The target is acylphosphatase from Vibrio: MAFCNRLFIVSGLVQGVGFRYQTAHQGLLMGLTGYAKNLNNGDVEVLACGDENQVAEFATWLKKGPKSAFVERLEEVPTEKQATRDFVIL

The starting binder is a nanobody, numbered sequentially along its chain: QVQLQESGGGLVQPGGSLRLSCAASGSVSSIDFMGWYRQAPGKQREPVAISFTVTLSIYAEPVKGRFTISRDNAQNKVYLQMNSLKPEDTAVYYCWLFSPSTAEESWGQGTQVTVSS

The predicted pose of the binder on its target:
């Protein structure tokens, strides 16, 4: 079991539609920590920390997104961010 | 449609406690998210605590360890127990509900909490 921290940029209709709240809920259900943060350009930055298999499944979930959002693009970016204790909304 | 009504705000000294209550009526579901936001003068409204389920909740960092959110799905109520209150907790506190099935938010009218000597 390997621990990882992965950072994603989610583009589409993802602000003002409950995306951050539902992303945090899903991450916690999967035993992950991290954050979902609104960016000024309309994207959402998502950090996911935990078991690498669960983070991979979470990334697959992010590509689809919750019904209230429309995810056009999921981009993973390199990160040196450290794991968080909780899953927070920023 | 959901209507939210807050109660329990007031004036309290630093170090004191208050308990906010919010009653939800209308088309409320047990899978709805319920929570509390606050807005201090001159600042943006910010999340304080969100209850995803009766056992799964998140908190803003400044209130962790001091505030506790709980909910009673049978009565469609959510509560915020605020302990060890500080002057920087002074704000209007808003009850909030989000329905994942409709993607709709609902807001209460707000209740004032003032922490002052």
């Amino acid at each position: 079991m390997a621990f990882c921290n992965r950072l994603f940029i989610v583009s589409g209709l993802v602000q003002g539609v409950g995306f951050r709240y539902q992303t945090a809920h899903q991450g916690l259900l999967m035993g992950l920590t991290g954050y979902a943060k609104n960016l000024n350009n309309g994207d959402v930055e998502v950090l996911a920390c935990g078991d690498e298999n669960q983070v991979a499944e979470f990334a697959t979930w992010l590509k689809k997104g919750p019904k209230s959002a429309f995810v056009e693009r999921l981009e993973e970016v390199p990160t040196e961010k450290q794991a968080t204790r909780d899953f927070v909304i920023l | 449609q959901v209507q939210l009504q807050e109660s329990g705000g007031g004036l309290v000294q630093p170090g004191g406690s208050l308990r906010l209550s919010c009653a939800a009526s209308g088309s409320v579901s047990s899978i709805d998210f319920m929570g509390w936001y606050r807005q201090a003068p001159g600042k943006q409204r910010e999340p304080v605590a969100i209850s995803f389920t009766v056992t799964l909740s998140i908190y803003a960092e400044p209130v962790k360890g001091r505030f506790t959110i709980s909910r009673d799905n049978a009565q469609n109520k959510v509560y915020l127990q605020m302990n060890s209150l500080k002057p920087e907790d002074t704000a209007v506190y808003y009850c909030w509900l989000f329905s994942p099935s409709t993607a709709e938010e609902s807001w209460g009218q707000g209740t004032q909490v003032t922490v002052s000597s």

Every structure and binding outcome described here is computed, and none has been measured.

The first candidate carries F98Y, in CDR3, where the binder's Phe98 packs against Gly18 and Gln22 of the target. The model predicts impaired binding, and the replacement is dropped. No reliable pose emerges, but tyrosine differs only by a hydroxyl, which may be too bulky or polar for this close contact.

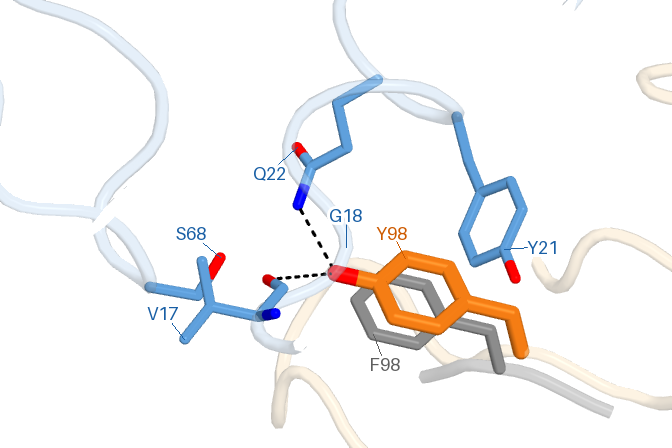
F98Y beside target Val17, Gly18, Tyr21, Gln22 and Ser68, with the old side chain gray, the new one orange and target residues blue. Throughout, dashed lines are the polar contacts of just the one model drawn; the text goes by what most predictions agree on, which may be fewer bonds.

F52Y alters the CDR2 ring that lies against the target's helical His25 and Leu28. This replacement seems to hurt predicted binding and is not kept. The complex cannot be modelled with confidence; possibly the hydroxyl finds no partner to repay its burial.

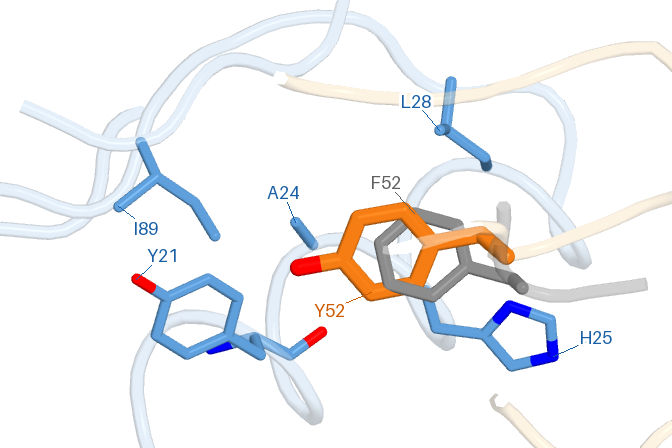
F52Y with target Tyr21, Ala24, His25, Leu28 and Ile89.

F52V exchanges the same ring, the partner of His25 and Leu28, for a short branched side chain. Engineered into the parent sequence, it greatly loosens predicted binding. The pose is uncertain, though valine is probably too short to cover the helix as phenylalanine does.

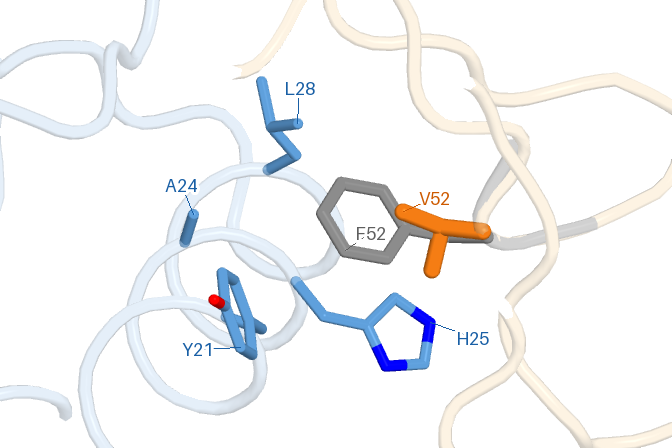
F52V laid onto the parent's pose, with target Tyr21, Ala24, His25 and Leu28.

In CDR3, A103E replaces an alanine that rests on Ser68, in a target loop. It is expected to weaken the complex severely, so alanine stays. With no dependable structure, one can only infer that a long, charged side chain fits poorly where a methyl group sufficed.

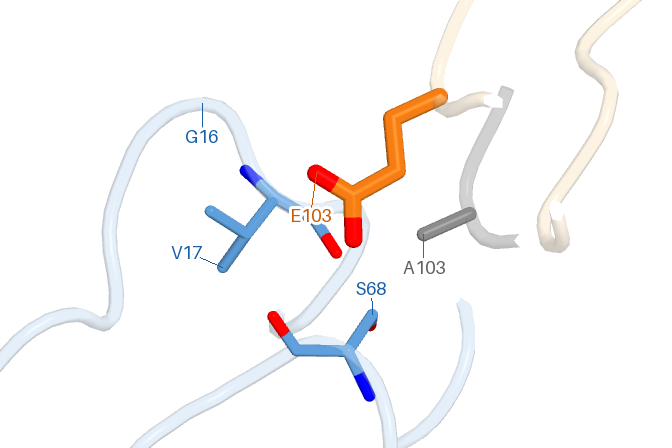
A103E with target Gly16, Val17 and Ser68.

The next candidate, I50M, changes a CDR2 residue that packs on the target's Tyr21. The binder bearing it is predicted to stick about as well as the parent sequence, which is retained. Methionine keeps the Tyr21 contact and also reaches the target's Ile89, suggesting that either hydrophobic shape serves here.

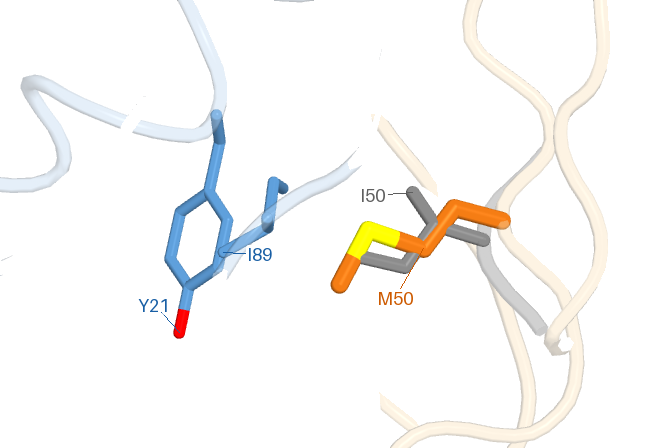
I50M with target Tyr21 and Ile89.

P100V replaces a CDR3 proline that only grazes the target's Gln22. Predicted binding is essentially unaffected, and proline stays. Valine makes no lasting contact, while elsewhere the binder's Lys64 comes near the like-charged Arg85 of the target. Position 100 appears too peripheral for this exchange to matter.

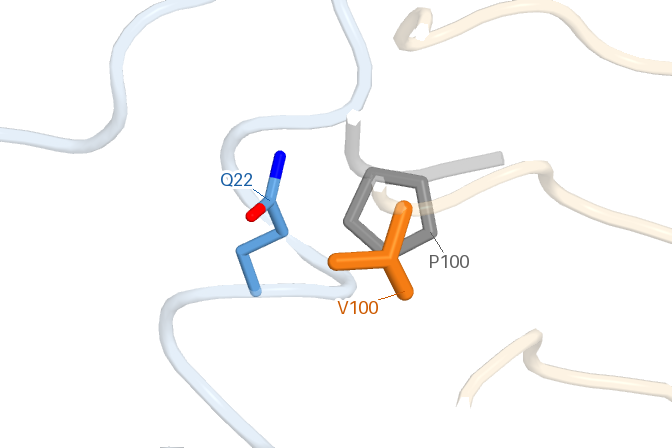
P100V with target Gln22.

W96Y puts a smaller aromatic in place of the CDR3 tryptophan that packs on the target's Tyr21. The model reports strongly impaired binding, and the candidate is discarded. It yields no trustworthy pose, so the cause is unclear; aromatic character alone is evidently insufficient.

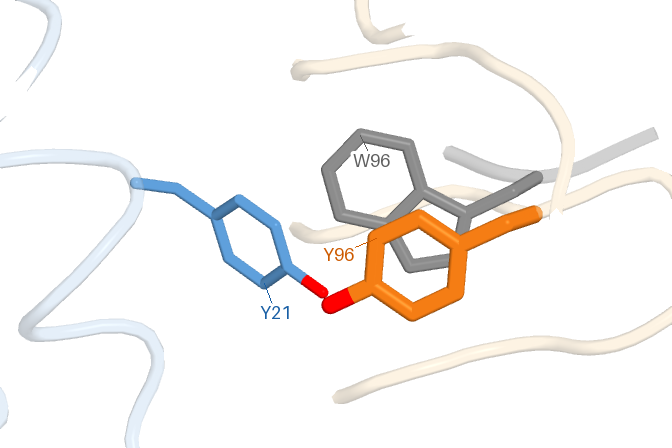
W96Y with target Tyr21.

W96V substitutes a small aliphatic side chain for that same tryptophan against Tyr21. This seems to hurt predicted binding, though less than tyrosine does, and the parent sequence stands. Again the binder cannot be placed reliably, and no contacts explain the result.

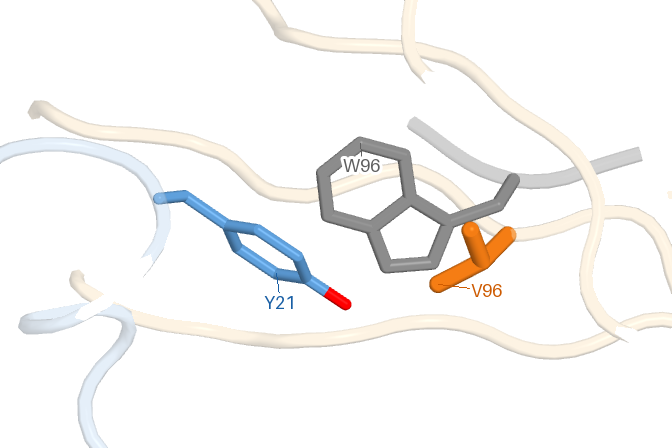
W96V with target Tyr21.

I58T changes a CDR2 isoleucine that packs on Ile89, in the target's C-terminal strand. Introduced into the parent sequence, it tightens predicted binding and is carried forward. Thr58 hydrogen-bonds to the target's Asp86 and to the backbone of Phe87. Alongside it, the binder's Tyr59 gains a backbone hydrogen bond to Asp86, and Lys64 packs against that aspartate. Threonine keeps isoleucine's branched shape but adds a hydroxyl, which probably suits the exposed polar groups of this stretch better than hydrocarbon does.

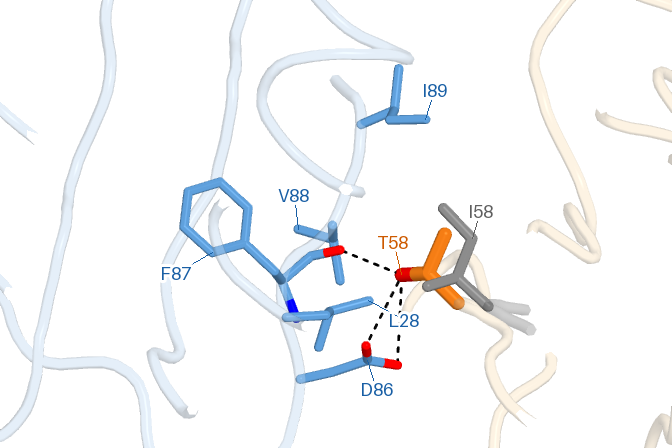
I58T with target Leu28, Asp86, Phe87, Val88 and Ile89.

Next door, Y59F removes the hydroxyl from the CDR2 residue whose backbone bonds to the target's Asp86. It is expected to leave the complex much as it was, and is not adopted. Phe59 makes the same bond, as is reasonable for an interaction that does not use the side chain.

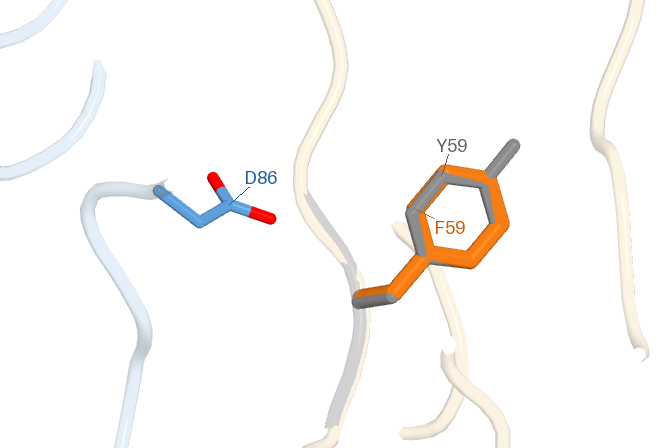
Y59F with target Asp86.

In CDR1, F33V shortens a residue that packs against Tyr21, Gln22 and His25 on the target helix. The resulting binder is predicted to stick far worse than the parent sequence. No credible pose is found; valine presumably cannot span the surface that the ring covers.

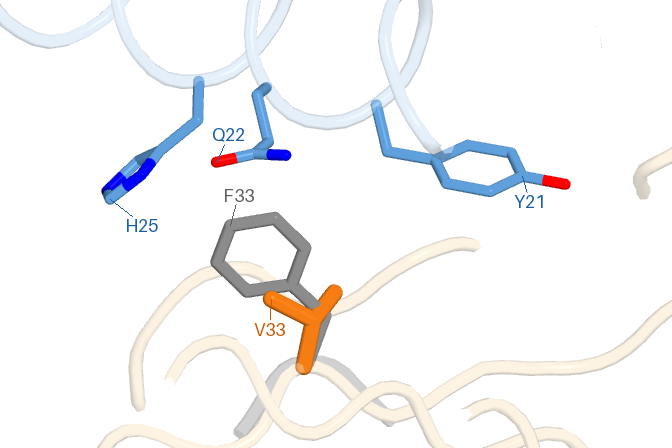
F33V laid onto the parent's pose, with target Tyr21, Gln22 and His25.

F33W instead enlarges the ring facing Tyr21, Gln22 and His25. Predicted binding suffers badly, and phenylalanine remains. The placement is again uncertain, but the fused rings of tryptophan may be too wide for the space.

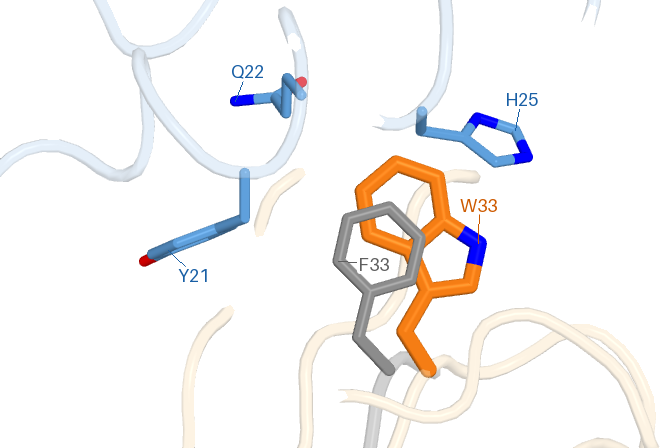
F33W with target Tyr21, Gln22 and His25.

F33Y adds a hydroxyl to the same phenyl ring, against the same helix residues. The model predicts improved binding, and this candidate becomes the parent sequence. Tyr33 preserves the packing on Tyr21, Gln22 and His25 and adds a hydrogen bond to His25. The gain likely comes from keeping the ring's shape while offering the histidine a polar partner.

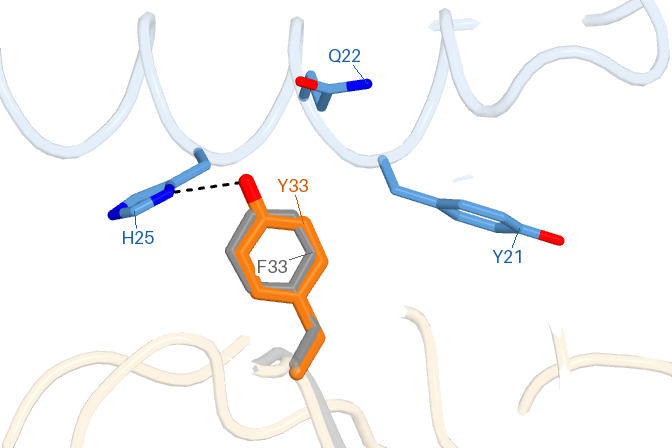
F33Y with target Tyr21, Gln22 and His25.

W96V is now made in a parent sequence containing Thr58 and Tyr33, again removing the tryptophan that packs on the target's Tyr21. Here it seems to help predicted binding, and it is kept. Val96 scarcely reaches Tyr21, but the binder's Glu105 now packs on that tyrosine, and Ile50 on the target's Ile89. Perhaps, with the new hydrogen bonds anchoring the binder, losing bulk lets neighboring residues settle closer. The contacts do not fully explain the reversal, which shows that a replacement's effect can depend on the sequence around it.

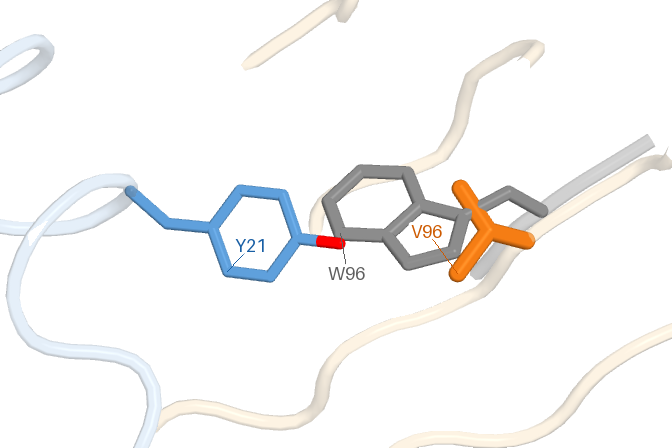
W96V in the updated parent sequence, with target Tyr21.

Y33L puts an aliphatic side chain in place of the tyrosine that packs on the target's Tyr21, Gln22 and His25 and bonds to the histidine. Built into the parent sequence, it sharply loosens predicted binding. There is no reliable pose, but leucine offers neither a flat ring nor a hydroxyl, and both probably matter.

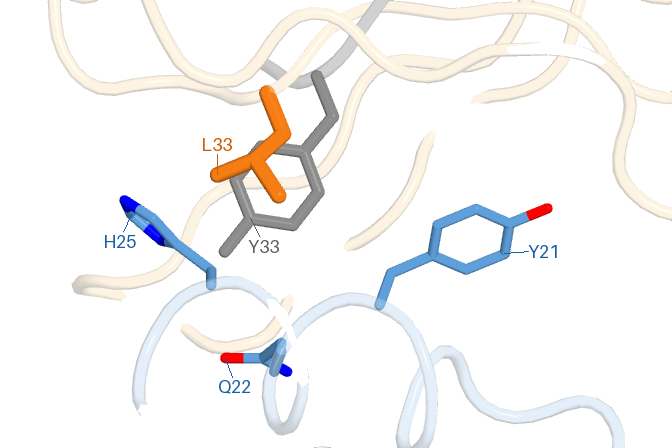
Y33L with target Tyr21, Gln22 and His25.

Y33I replaces that tyrosine, with its helix packing and His25 bond, by a beta-branched residue. The complex is expected to weaken greatly, so tyrosine stays. Ile33 touches only Tyr21, and the binder's Glu105 loses its packing on that residue. Together, the variants here suggest a need for a single aromatic ring, beyond mere hydrophobicity.

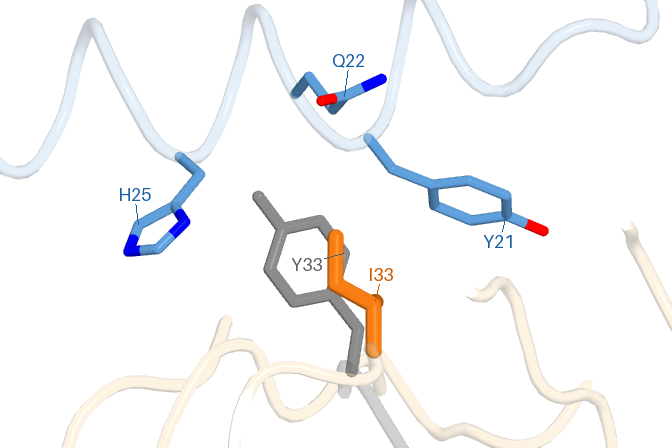
Y33I with target Tyr21, Gln22 and His25.

I31S changes a CDR1 residue with no persistent target contact. The binder bearing it is predicted to stick about as well as the parent sequence, and isoleucine is retained. Serine also stays clear of the target, which probably explains the tolerance.

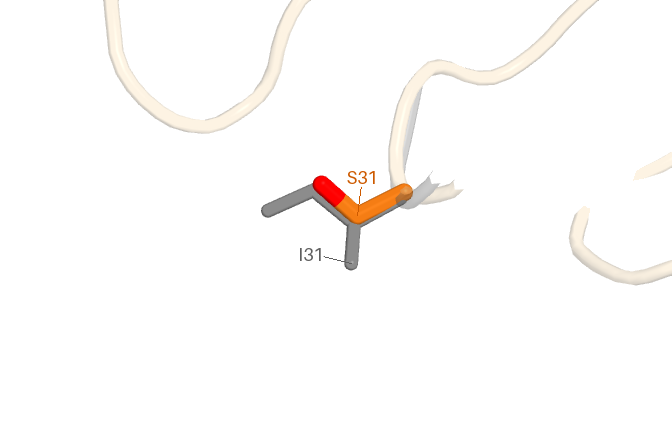
I31S, with no target residue close enough to be drawn.

F52S places a small polar residue in CDR2, where Phe52 now packs on the target's Tyr21, Ala24, His25 and Leu28. Predicted binding suffers heavily, and the candidate is set aside. Its pose is unresolved, but serine, like valine, would likely leave this broad patch uncovered.

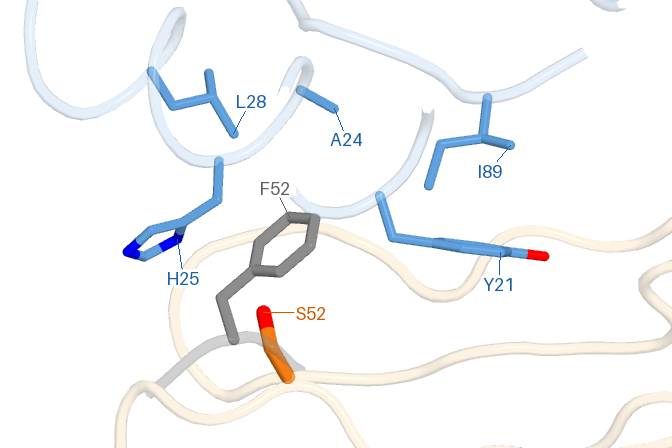
F52S with target Tyr21, Ala24, His25, Leu28 and Ile89.

Y59R introduces a positive charge at the CDR2 position whose backbone bonds to the target's Asp86. The model predicts severely impaired binding, and the replacement is rejected. Arg59 only brushes Asp86 and Val88, the backbone bond disappears, and the binder's Lys64 loses its salt bridge to Asp86. Since phenylalanine is tolerated, the ring may support the local geometry, or arginine may disturb the nearby lysine.

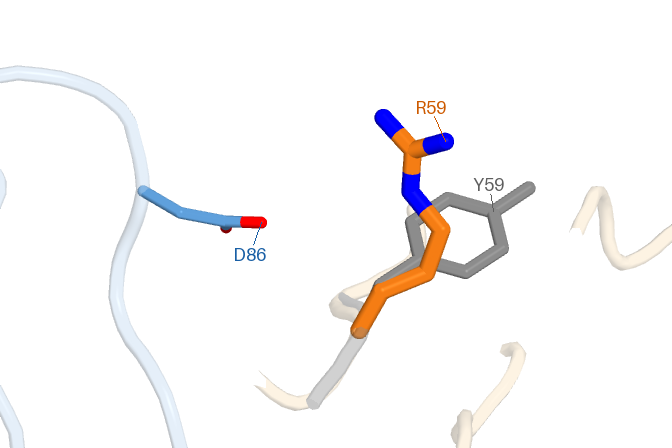
Y59R with target Asp86.

The best design carries F33Y, I58T and W96V, and is predicted to bind far better than the starting nanobody, with a confidently modelled interface: QVQLQESGGGLVQPGGSLRLSCAASGSVSSIDYMGWYRQAPGKQREPVAISFTVTLSTYAEPVKGRFTISRDNAQNKVYLQMNSLKPEDTAVYYCVLFSPSTAEESWGQGTQVTVSS

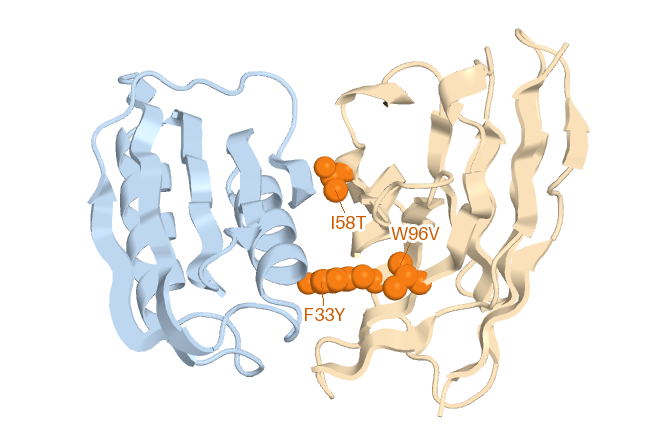
The final complex, with the target pale blue, the binder pale orange and side chains that differ from the start as orange spheres.

The predictions favor a binder that covers the target helix from Tyr21 to Leu29 with closely fitted rings. Position 33 prefers tyrosine, whose hydroxyl bonds to His25. Positions 52 and 98 prefer phenylalanine, the former lying along the helix and the latter against Val17, Gly18, Tyr21 and Gln22. The target's Tyr21 is central, also receiving hydrogen bonds from the binder's Tyr37 and Glu105. Hydrophobic binder residues complete the patch, with Leu56 on Leu28 and Leu29, and Pro47 and Ile50 on Ile89. Valine is favored at position 96, but only in the background containing Tyr33 and Thr58.

Around the target's Arg85, Asp86 and Phe87, the predictions favor polar partners: threonine at binder position 58, a backbone hydrogen bond from an aromatic residue at 59, and salt bridges from Glu61 to Arg85 and from Lys64 to Asp86. Positions 31 and 100 tolerate the replacements tried. The predictions disfavor aliphatic residues or tryptophan at 33, small side chains at 52, tyrosine at 52, 96 or 98, glutamate in place of the compact Ala103, and arginine at 59.